# Fitting a minibinder to the N-terminal face of an aldo/keto reductase

The surface in play lies near the N-terminus of an aldo/keto reductase from Streptomycetaceae. A beta strand runs between arginine-rich loops, next to a helix bearing leucines and a glycine. Our binder is a 65-residue miniprotein.

Target sequence: MRGPDPRVVLGLHRSRHERRLLTGALDLGVTALDTSTNYAGFRSHQILARTASDLLPKFTVSTKVGYFPGSDGAEHSLDPVWLKSAVEEAAKDLGREPDLVFLHNPEQSLREAVPYNKDLLAAACTALDDATAKGLCAAWGVAS

Starting binder: MSRSRRRLRVVYDPGSARVRVVAVEPDRHILKVKVRARDPEEAFRVIRELQERFPGVRIRVDVVL

Here is the predicted structure of the unmutated complex.
């Protein structure tokens, strides 16, 4: 029987976040869990903390920032203050620091920011660097 | 490094599971799978099959119940 299989990531896009999905994944050696702030109607982190707090330490946990609640559902932003706050809220809501935070679909805001898009991206990256330096996550990357 | 692992073709099935295979090379590619399942047990069978069929491939599985 195989032990941990770090090649496999369980993603929670459009998932009901059922506990038995997570326990079954661990039984298969799947120890990487990927979610996002906007999954499950912006409730993903709280659902995981409520139903699976004891399981989260067994996973490498990644999440994503960049989508925020808006008047018509979701709004995308690379505002560095919003991003930093989102990482803080993710750690608080999950009840643990995520191992990896992705900047989610940055092109959604960069398209509208031309010709200042390079400066906006640099500021967003700095916000994630700062959050990492403060220990709010272990690392960050980009997910498109 | 095997060329047979670089490219996989996946039949899109909108009725049961949406599976997308990204060309596979060690350390560079992720096989992305979306599994629409009646219950988690169907999803676990798919995950185990993927682990067995694609050794050495990074895999992301999104389970939709």
């Amino acid at each position: 029987m195989r032990g941990p299989d770090p090649r496999v990531v369980l993603g929670l896009h459009r998932s009901r976040h059922e506990r038995r999905l997570l326990t079954g994944a661990l039984d298969l050696g799947v120890t990487a869990l990927d979610t996002s702030t906007n999954y499950a109607g912006f409730r993903s982190h709280q659902i995981l903390a409520r139903t699976a707090s004891d399981l989260l330490p067994k996973f490498t946990v990644s999440t994503k920032v960049g989508y925020f609640p808006g008047s018509d559902g979701a709004e995308h932003s690379l505002d560095p203050v919003w991003l930093k706050s989102a990482v803080e809220e993710a750690a608080k809501d999950l009840g643990r620091e995520p191992d990896l935070v992705f900047l989610h679909n940055p092109e959604q805001s960069l398209r509208e920011a031309v010709p200042y898009n390079k400066d906006l991206l640099a500021a967003a990256c700095t916000a994630l660097d700062d959050a990492t330096a403060k220990g709010l996550c272990a690392a960050w990357g980009v997910a498109s | 490094m095997s060329r047979s692992r670089r490219r996989l073709r996946v039949v899109y099935d909108p009725g049961s599971a949406r599976v997308r295979v990204v060309a596979v090379e060690p350390d560079r590619h992720i096989l992305k799978v979306k599994v629409r399942a009646r219950d988690p047990e169907e999803a676990f069978r798919v995950i185990r099959e993927l682990q067995e069929r694609f050794p050495g491939v990074r895999i992301r599985v999104d389970v939709v119940l």

All structures and binding outcomes here are predictions, with no affinity measurements behind them. Each variant is compared with the parent sequence, the best design so far, and its swaps carry forward only if it comes out ahead. Swaps always refer to binder residues.

## The binder's last strand and its surroundings

The starting binder has no reliable pose, so its residues have no contacts we can assign. If we put threonine in place of Asp62, in the last strand, do we lose predicted affinity?

Result: Yes, it falls. Threonine generally suits strands, but the pose remains uncertain and offers no explanation.

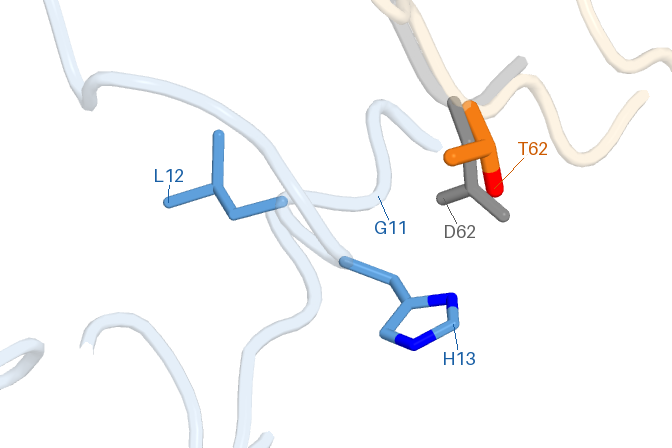
Threonine in place of Asp62 near the target's Gly11, Leu12 and His13, with the old side chain gray, the new one orange and target residues blue. The close-ups each come from a single predicted structure, whose polar contacts are dashed; the discussion ignores those that don't recur across predictions.

The next variant has arginine in place of Lys34 and phenylalanine in place of Arg58, on neighboring strands in the sequence, plus leucine in place of Phe54 and tyrosine in place of Gly56 in a loop. How does it stack up against the parent sequence?

Result: Behind it on predicted binding. The placement is still unresolved, and no single swap can be blamed.

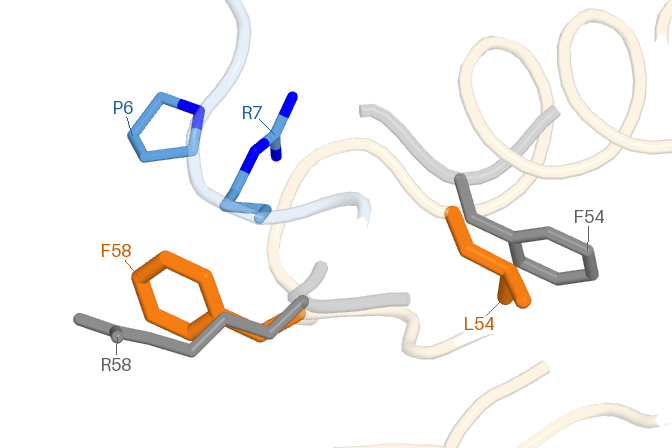
Phenylalanine in place of Arg58 and leucine in place of Phe54, with the target's Pro6 and Arg7.

Now take glutamine in place of Asp39 and glutamate in place of Gly56 in loops, tryptophan in place of Phe44 in the helix, and serine in place of Val61 in the last strand. Before we order this one, does it hurt binding?

Result: Yes, modelled binding suffers. Both losing combinations remove the flexible Gly56, but that is too little evidence to implicate it.

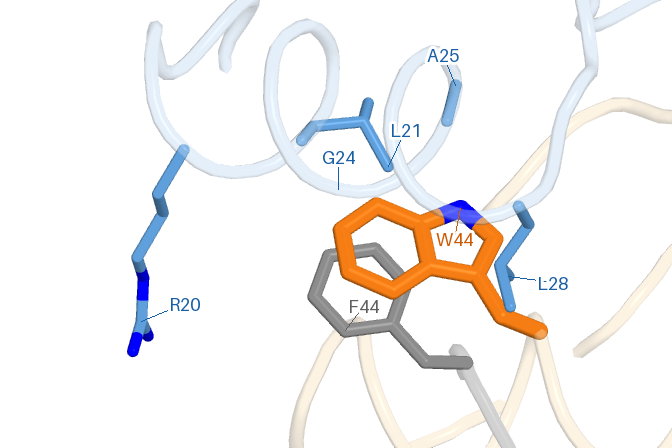
Tryptophan in place of Phe44 beside the target's Arg20, Leu21, Gly24, Ala25 and Leu28.

Ile47 sits in the binder's helix. What is the effect of glutamine in its place?

Result: Negative, as predicted. Losing a hydrophobic side chain could weaken the fold or an interface, and without a dependable pose we cannot say which.

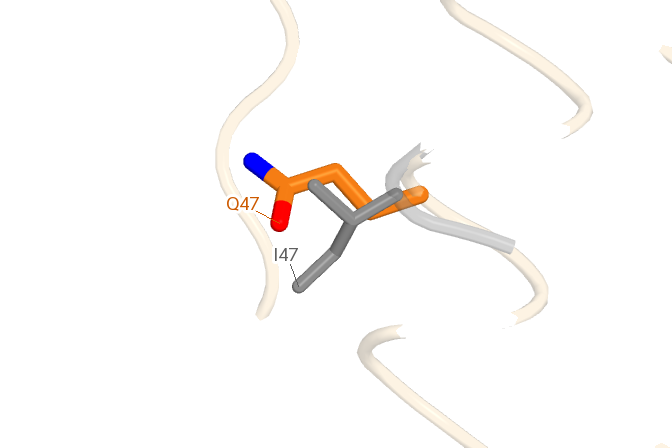
Glutamine in place of Ile47, with the old binder laid onto the new pose and no target residue close enough to draw.

Back in the last strand, does threonine in place of Val63 affect how the binder binds?

Result: It seems to: computed binding weakens. Threonine has nearly valine's shape but adds a hydroxyl, so this position may prefer a nonpolar group. No trustworthy contacts are available to check that.

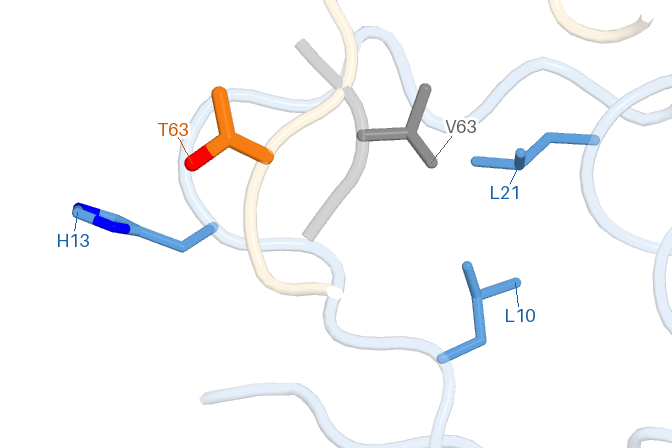
Threonine in place of Val63, with the target's Leu10, His13 and Leu21.

Which direction does affinity move with glycine in place of Asp62, removing that side chain altogether?

Result: Downward, in the prediction, and the pose stays unsettled. Glycine can loosen a strand, but strand-friendly threonine also loses here, so something about aspartate itself may matter.

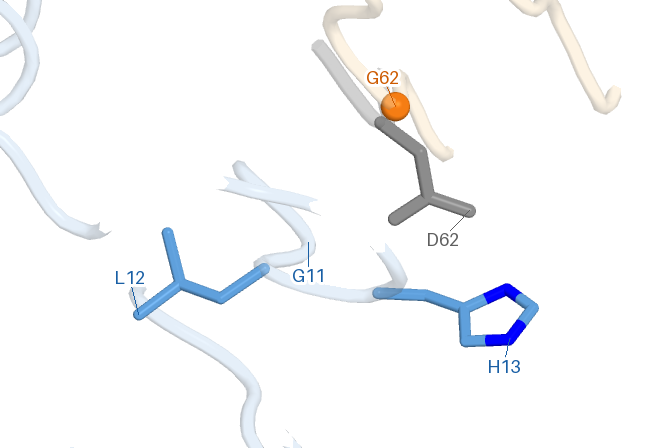
Glycine in place of Asp62, with the target's Gly11, Leu12 and His13.

Val64 lies at the end of the same strand, with no known partner. If we put glutamate in its place, do we lose affinity?

Result: No, we are predicted to gain it, and this becomes the parent sequence. A credible pose appears, with Glu64 resting against the target's Arg14. An acid plausibly suits this arginine-rich loop, although the model shows packing and no salt bridge. The binder's last strand pairs with the target's strand, while its helix lies on the target's helix.

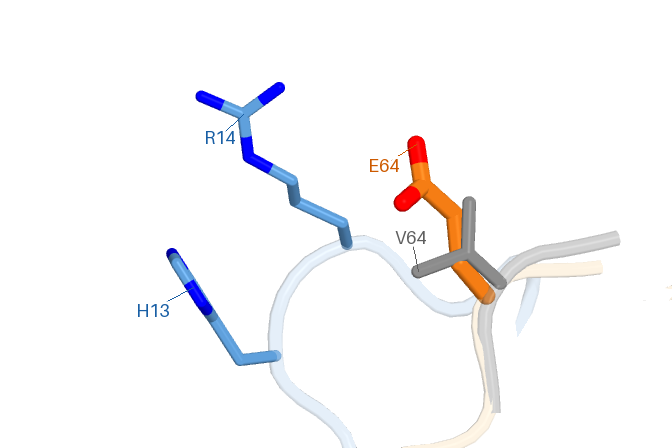
Glutamate in place of Val64, with the target's His13 and Arg14.

## Along the paired strands

This variant has glutamate in place of Phe44, lysine in place of Arg60, isoleucine in place of Val61 and glutamate in place of Leu65. In the parent, Phe44 covers the target's Leu21, Gly24 and Leu28, and Arg60 forms a salt bridge with the target's Asp34 near the like-charged Lys64. Val61 shares backbone hydrogen bonds with the target's Val9 and Gly11, and Leu65 has a backbone-mediated hydrogen bond to its Arg16. How does the variant compare?

Result: Far behind in predicted binding, with no reliable pose left. A charge on the leucine patch is a reasonable suspect, but these swaps cannot be separated.

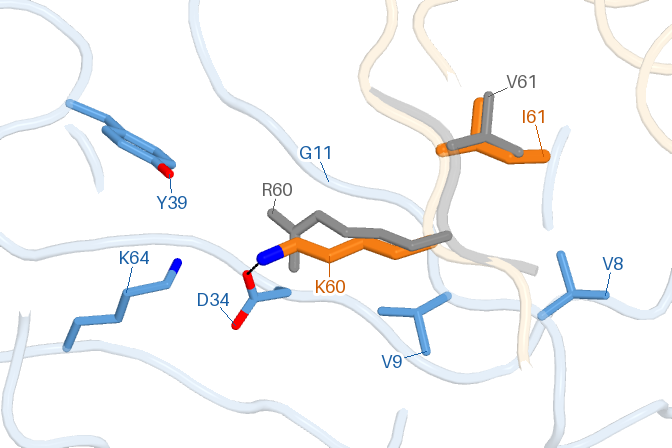
Lysine in place of Arg60 and isoleucine in place of Val61, with the target's Val8, Val9, Gly11, Asp34, Tyr39 and Lys64.

Suppose we order only methionine in place of Val61, the residue whose backbone pairs with the target's Val9 and Gly11. Does that hurt?

Result: Yes, modelled binding suffers badly, and the pose becomes uncertain. Methionine offers the same backbone groups, so its longer side chain may disturb the packing that holds the strand in position. The previous variant also enlarges this residue.

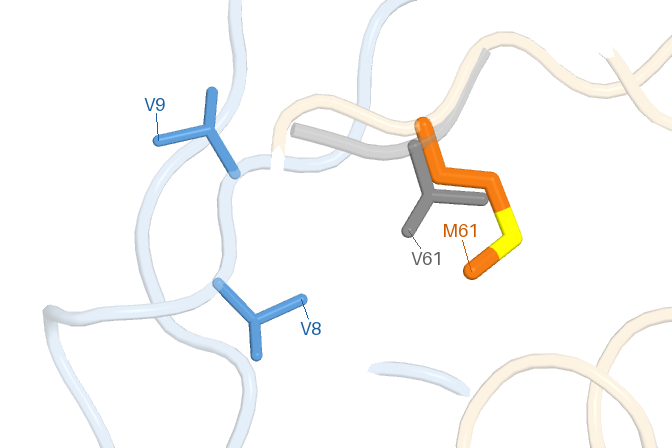
Methionine in place of Val61, with the target's Val8 and Val9.

Asp62 now lies against the target's Gly11. What is the effect of asparagine in its place?

Result: Neutral for predicted binding, so the parent stays. Asn62 keeps that contact and hydrogen-bonds to the backbone of the target's His13, while the binder's Arg48 loses touch with the target's Arg2. Together with the earlier threonine and glycine variants, this suggests that aspartate's shape and polarity matter more than its charge.

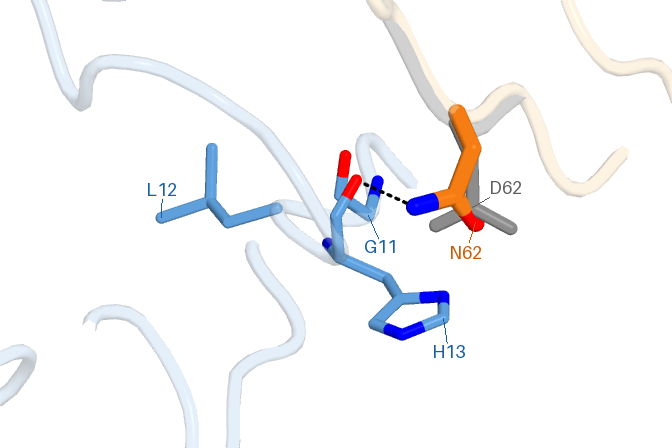
Asparagine in place of Asp62, with the target's Gly11, Leu12 and His13.

Ile59 pairs its backbone with the target's Arg7 and Val9 and sets its side chain against the target's Val8. Does phenylalanine in its place affect binding?

Result: It seems to: computed binding weakens, and the placement is no longer dependable. The ring may be too bulky beside Val8, and it gives up the beta branching that favors a strand.

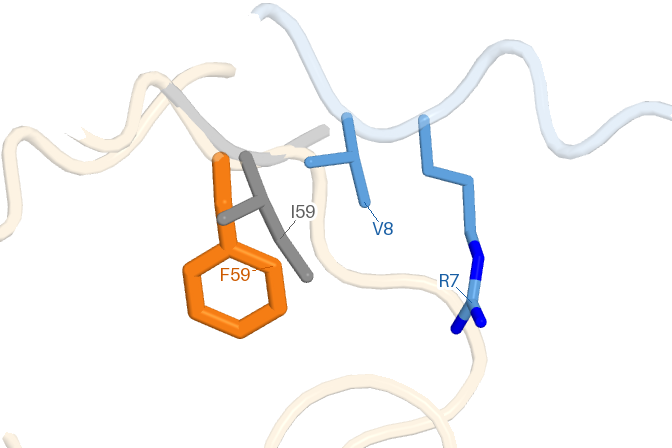
Phenylalanine in place of Ile59, with the target's Arg7 and Val8.

## The helix face and the binder's tail

From the binder's helix, Gln51 hydrogen-bonds to the target's Arg2 and Asp5 and to the backbone of its Leu28, with a further backbone-mediated bond to Arg7. Which way does affinity move with asparagine in its place?

Result: Sharply downward, in the prediction, and the pose loses its definition. Asparagine has the same amide on an arm one carbon shorter, so it probably cannot reach the same partners. It is also less at home in a helix.

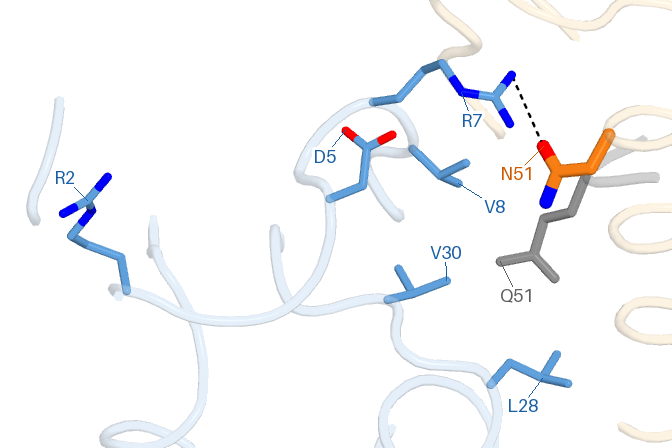
Asparagine in place of Gln51, with the target's Arg2, Asp5, Arg7, Val8, Leu28 and Val30.

Leu65, the binder's last residue, meets the target's Arg16 through a backbone-mediated hydrogen bond. If we put alanine in its place, do we lose affinity?

Result: No, predicted affinity rises, and we have a new parent sequence. Ala65 only grazes the target's Arg14 and Arg16, and the binder's Arg48 drops its contact with the target's Arg2. These contacts do not explain the gain, though a small residue may settle more easily against the loop.

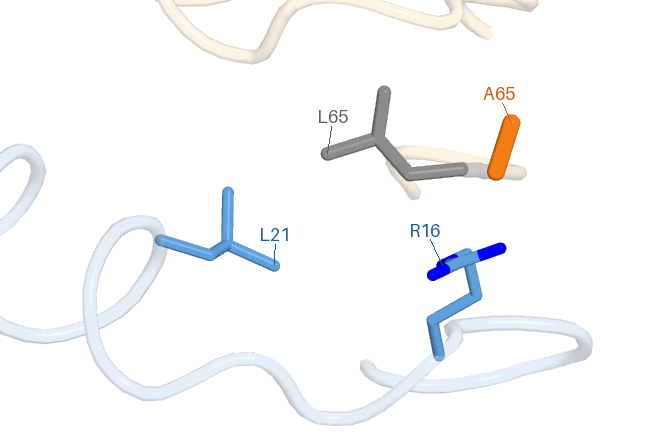
Alanine in place of Leu65, with the target's Arg16 and Leu21.

Val63 nestles against the target's Leu21. How does a variant with leucine in its place stack up?

Result: Far behind the parent in modelled binding, with no credible pose. Leucine is hydrophobic too, but larger and branched farther from the backbone. Given the earlier loss with threonine, this site seems to need both a compact shape and a nonpolar surface.

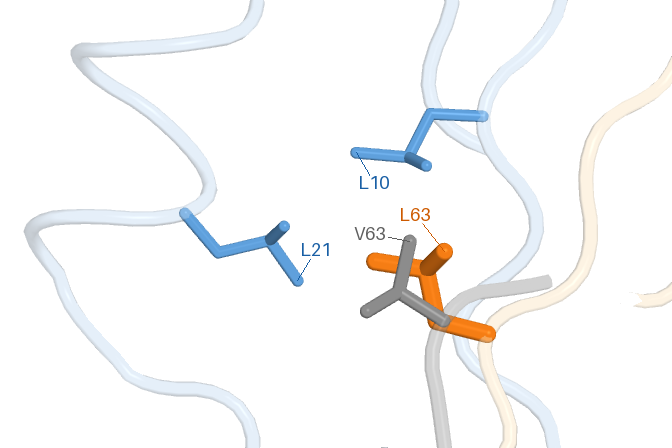
Leucine in place of Val63, with the target's Leu10 and Leu21.

## Across the helix, loop and strand

Next come serine in place of Pro40, lysine in place of Gly56, histidine in place of Val57 and tyrosine in place of Arg60. Pro40, in the helix, touches the target's Arg20. In the loop, Gly56 brushes the target's Arg7 and Val57 has a backbone-mediated hydrogen bond to it. Arg60 pairs with the target's Asp34, close to its Lys64. Would ordering this combination cost us binding?

Result: No, it is predicted to help, and all four swaps carry forward. Ser40 lies against the target's Leu21, while Lys56 and His57 keep much the same contacts as before. Tyr60 spreads over the target's Val9, Gly11 and Asp34 and hydrogen-bonds to Asp34. The binder also gains contacts from Phe44 to Arg20, Pro55 to Arg7 and Asp62 to His13.

Tyrosine may help by covering more surface and removing a positive charge near the target's Lys64, but no variant tests it alone.

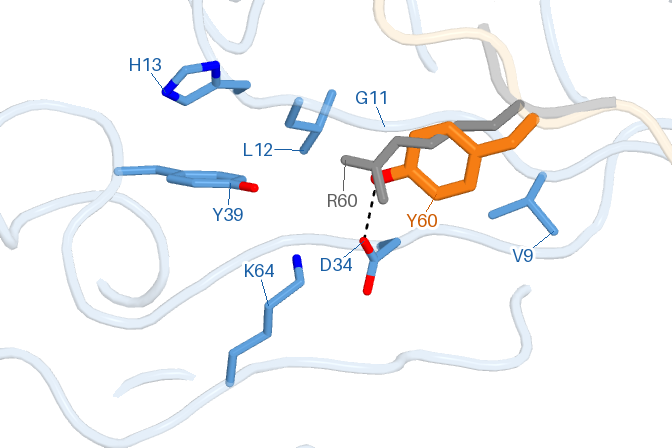
Tyrosine in place of Arg60, with the target's Val9, Gly11, Leu12, His13, Asp34, Tyr39 and Lys64.

Phe44 now covers Arg20, Leu21, Gly24 and Leu28 on the target's helix. What is the effect of leucine in its place?

Result: Positive for predicted binding, and the swap is kept. Leu44 lets go of Arg20 but holds the rest of the patch. The binder's Arg38 gains a backbone-mediated hydrogen bond to the target's Arg16, Ser40 a hydrogen bond to its Glu18, and Arg48 a contact with its Leu28, while Asp62 leaves Gly11.

A smaller hydrophobic side chain may let the helices seat better over Gly24. That fits the losing variants with bulky tryptophan or charged glutamate here, although both carry other swaps.

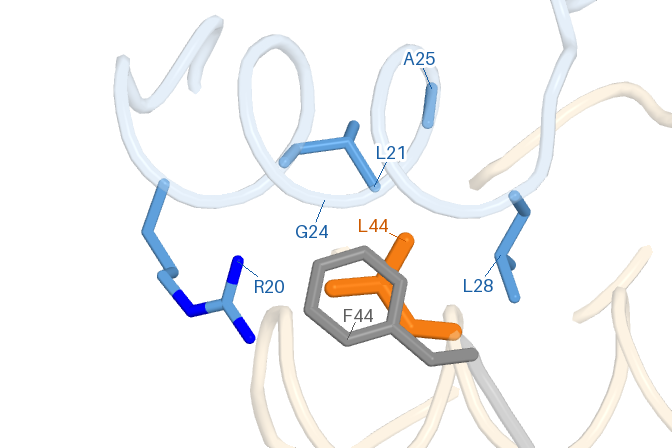
Leucine in place of Phe44, with the target's Arg20, Leu21, Gly24, Ala25 and Leu28.

## What this target wants

The best design overall carries Ser40, Leu44, Lys56, His57, Tyr60, Glu64 and Ala65. It is predicted to bind far better than the starting binder, with a confidently modelled interface.

Final binder: MSRSRRRLRVVYDPGSARVRVVAVEPDRHILKVKVRARDSEEALRVIRELQERFPKHRIYVDVEA

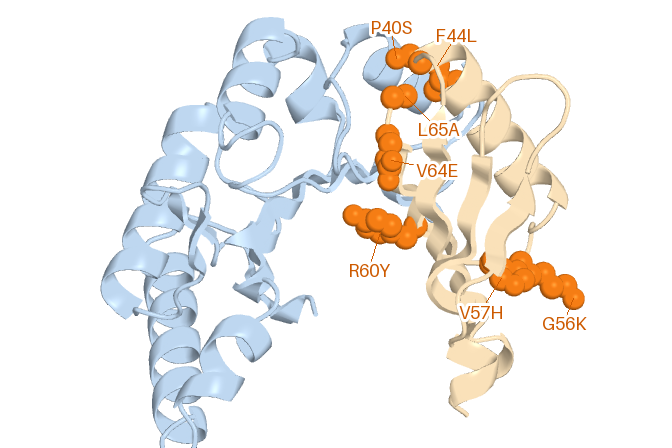
The final complex, with the target pale blue, the binder pale orange and side chains that differ from the start as orange spheres.

The predictions favor a binder strand that pairs with the target's Arg7, Val9 and Gly11 through the backbone of Ile59, Val61 and Val63. These positions do best with compact, beta-branched, hydrophobic side chains. Between them, Tyr60 reaches the target's Asp34, though its own contribution is untested, and position 62 accepts aspartate or asparagine beside the target's His13. At the strand's end, the models prefer glutamate at 64 against the target's Arg14 and a small alanine at 65.

On the binder's helix, they favor leucine at 44 over the target's Leu21, Gly24 and Leu28, with Ile47 also against Leu28. Gln51 supplies the reach to hydrogen-bond with the target's Asp5 and the backbone of Leu28. At the rim, Ser40 bonds to the target's Glu18 and Glu41 forms a salt bridge with its Arg20.

The predictions argue against enlarging positions 59, 61 or 63, making 47 or 63 polar, using threonine or glycine at 62, and shortening Gln51.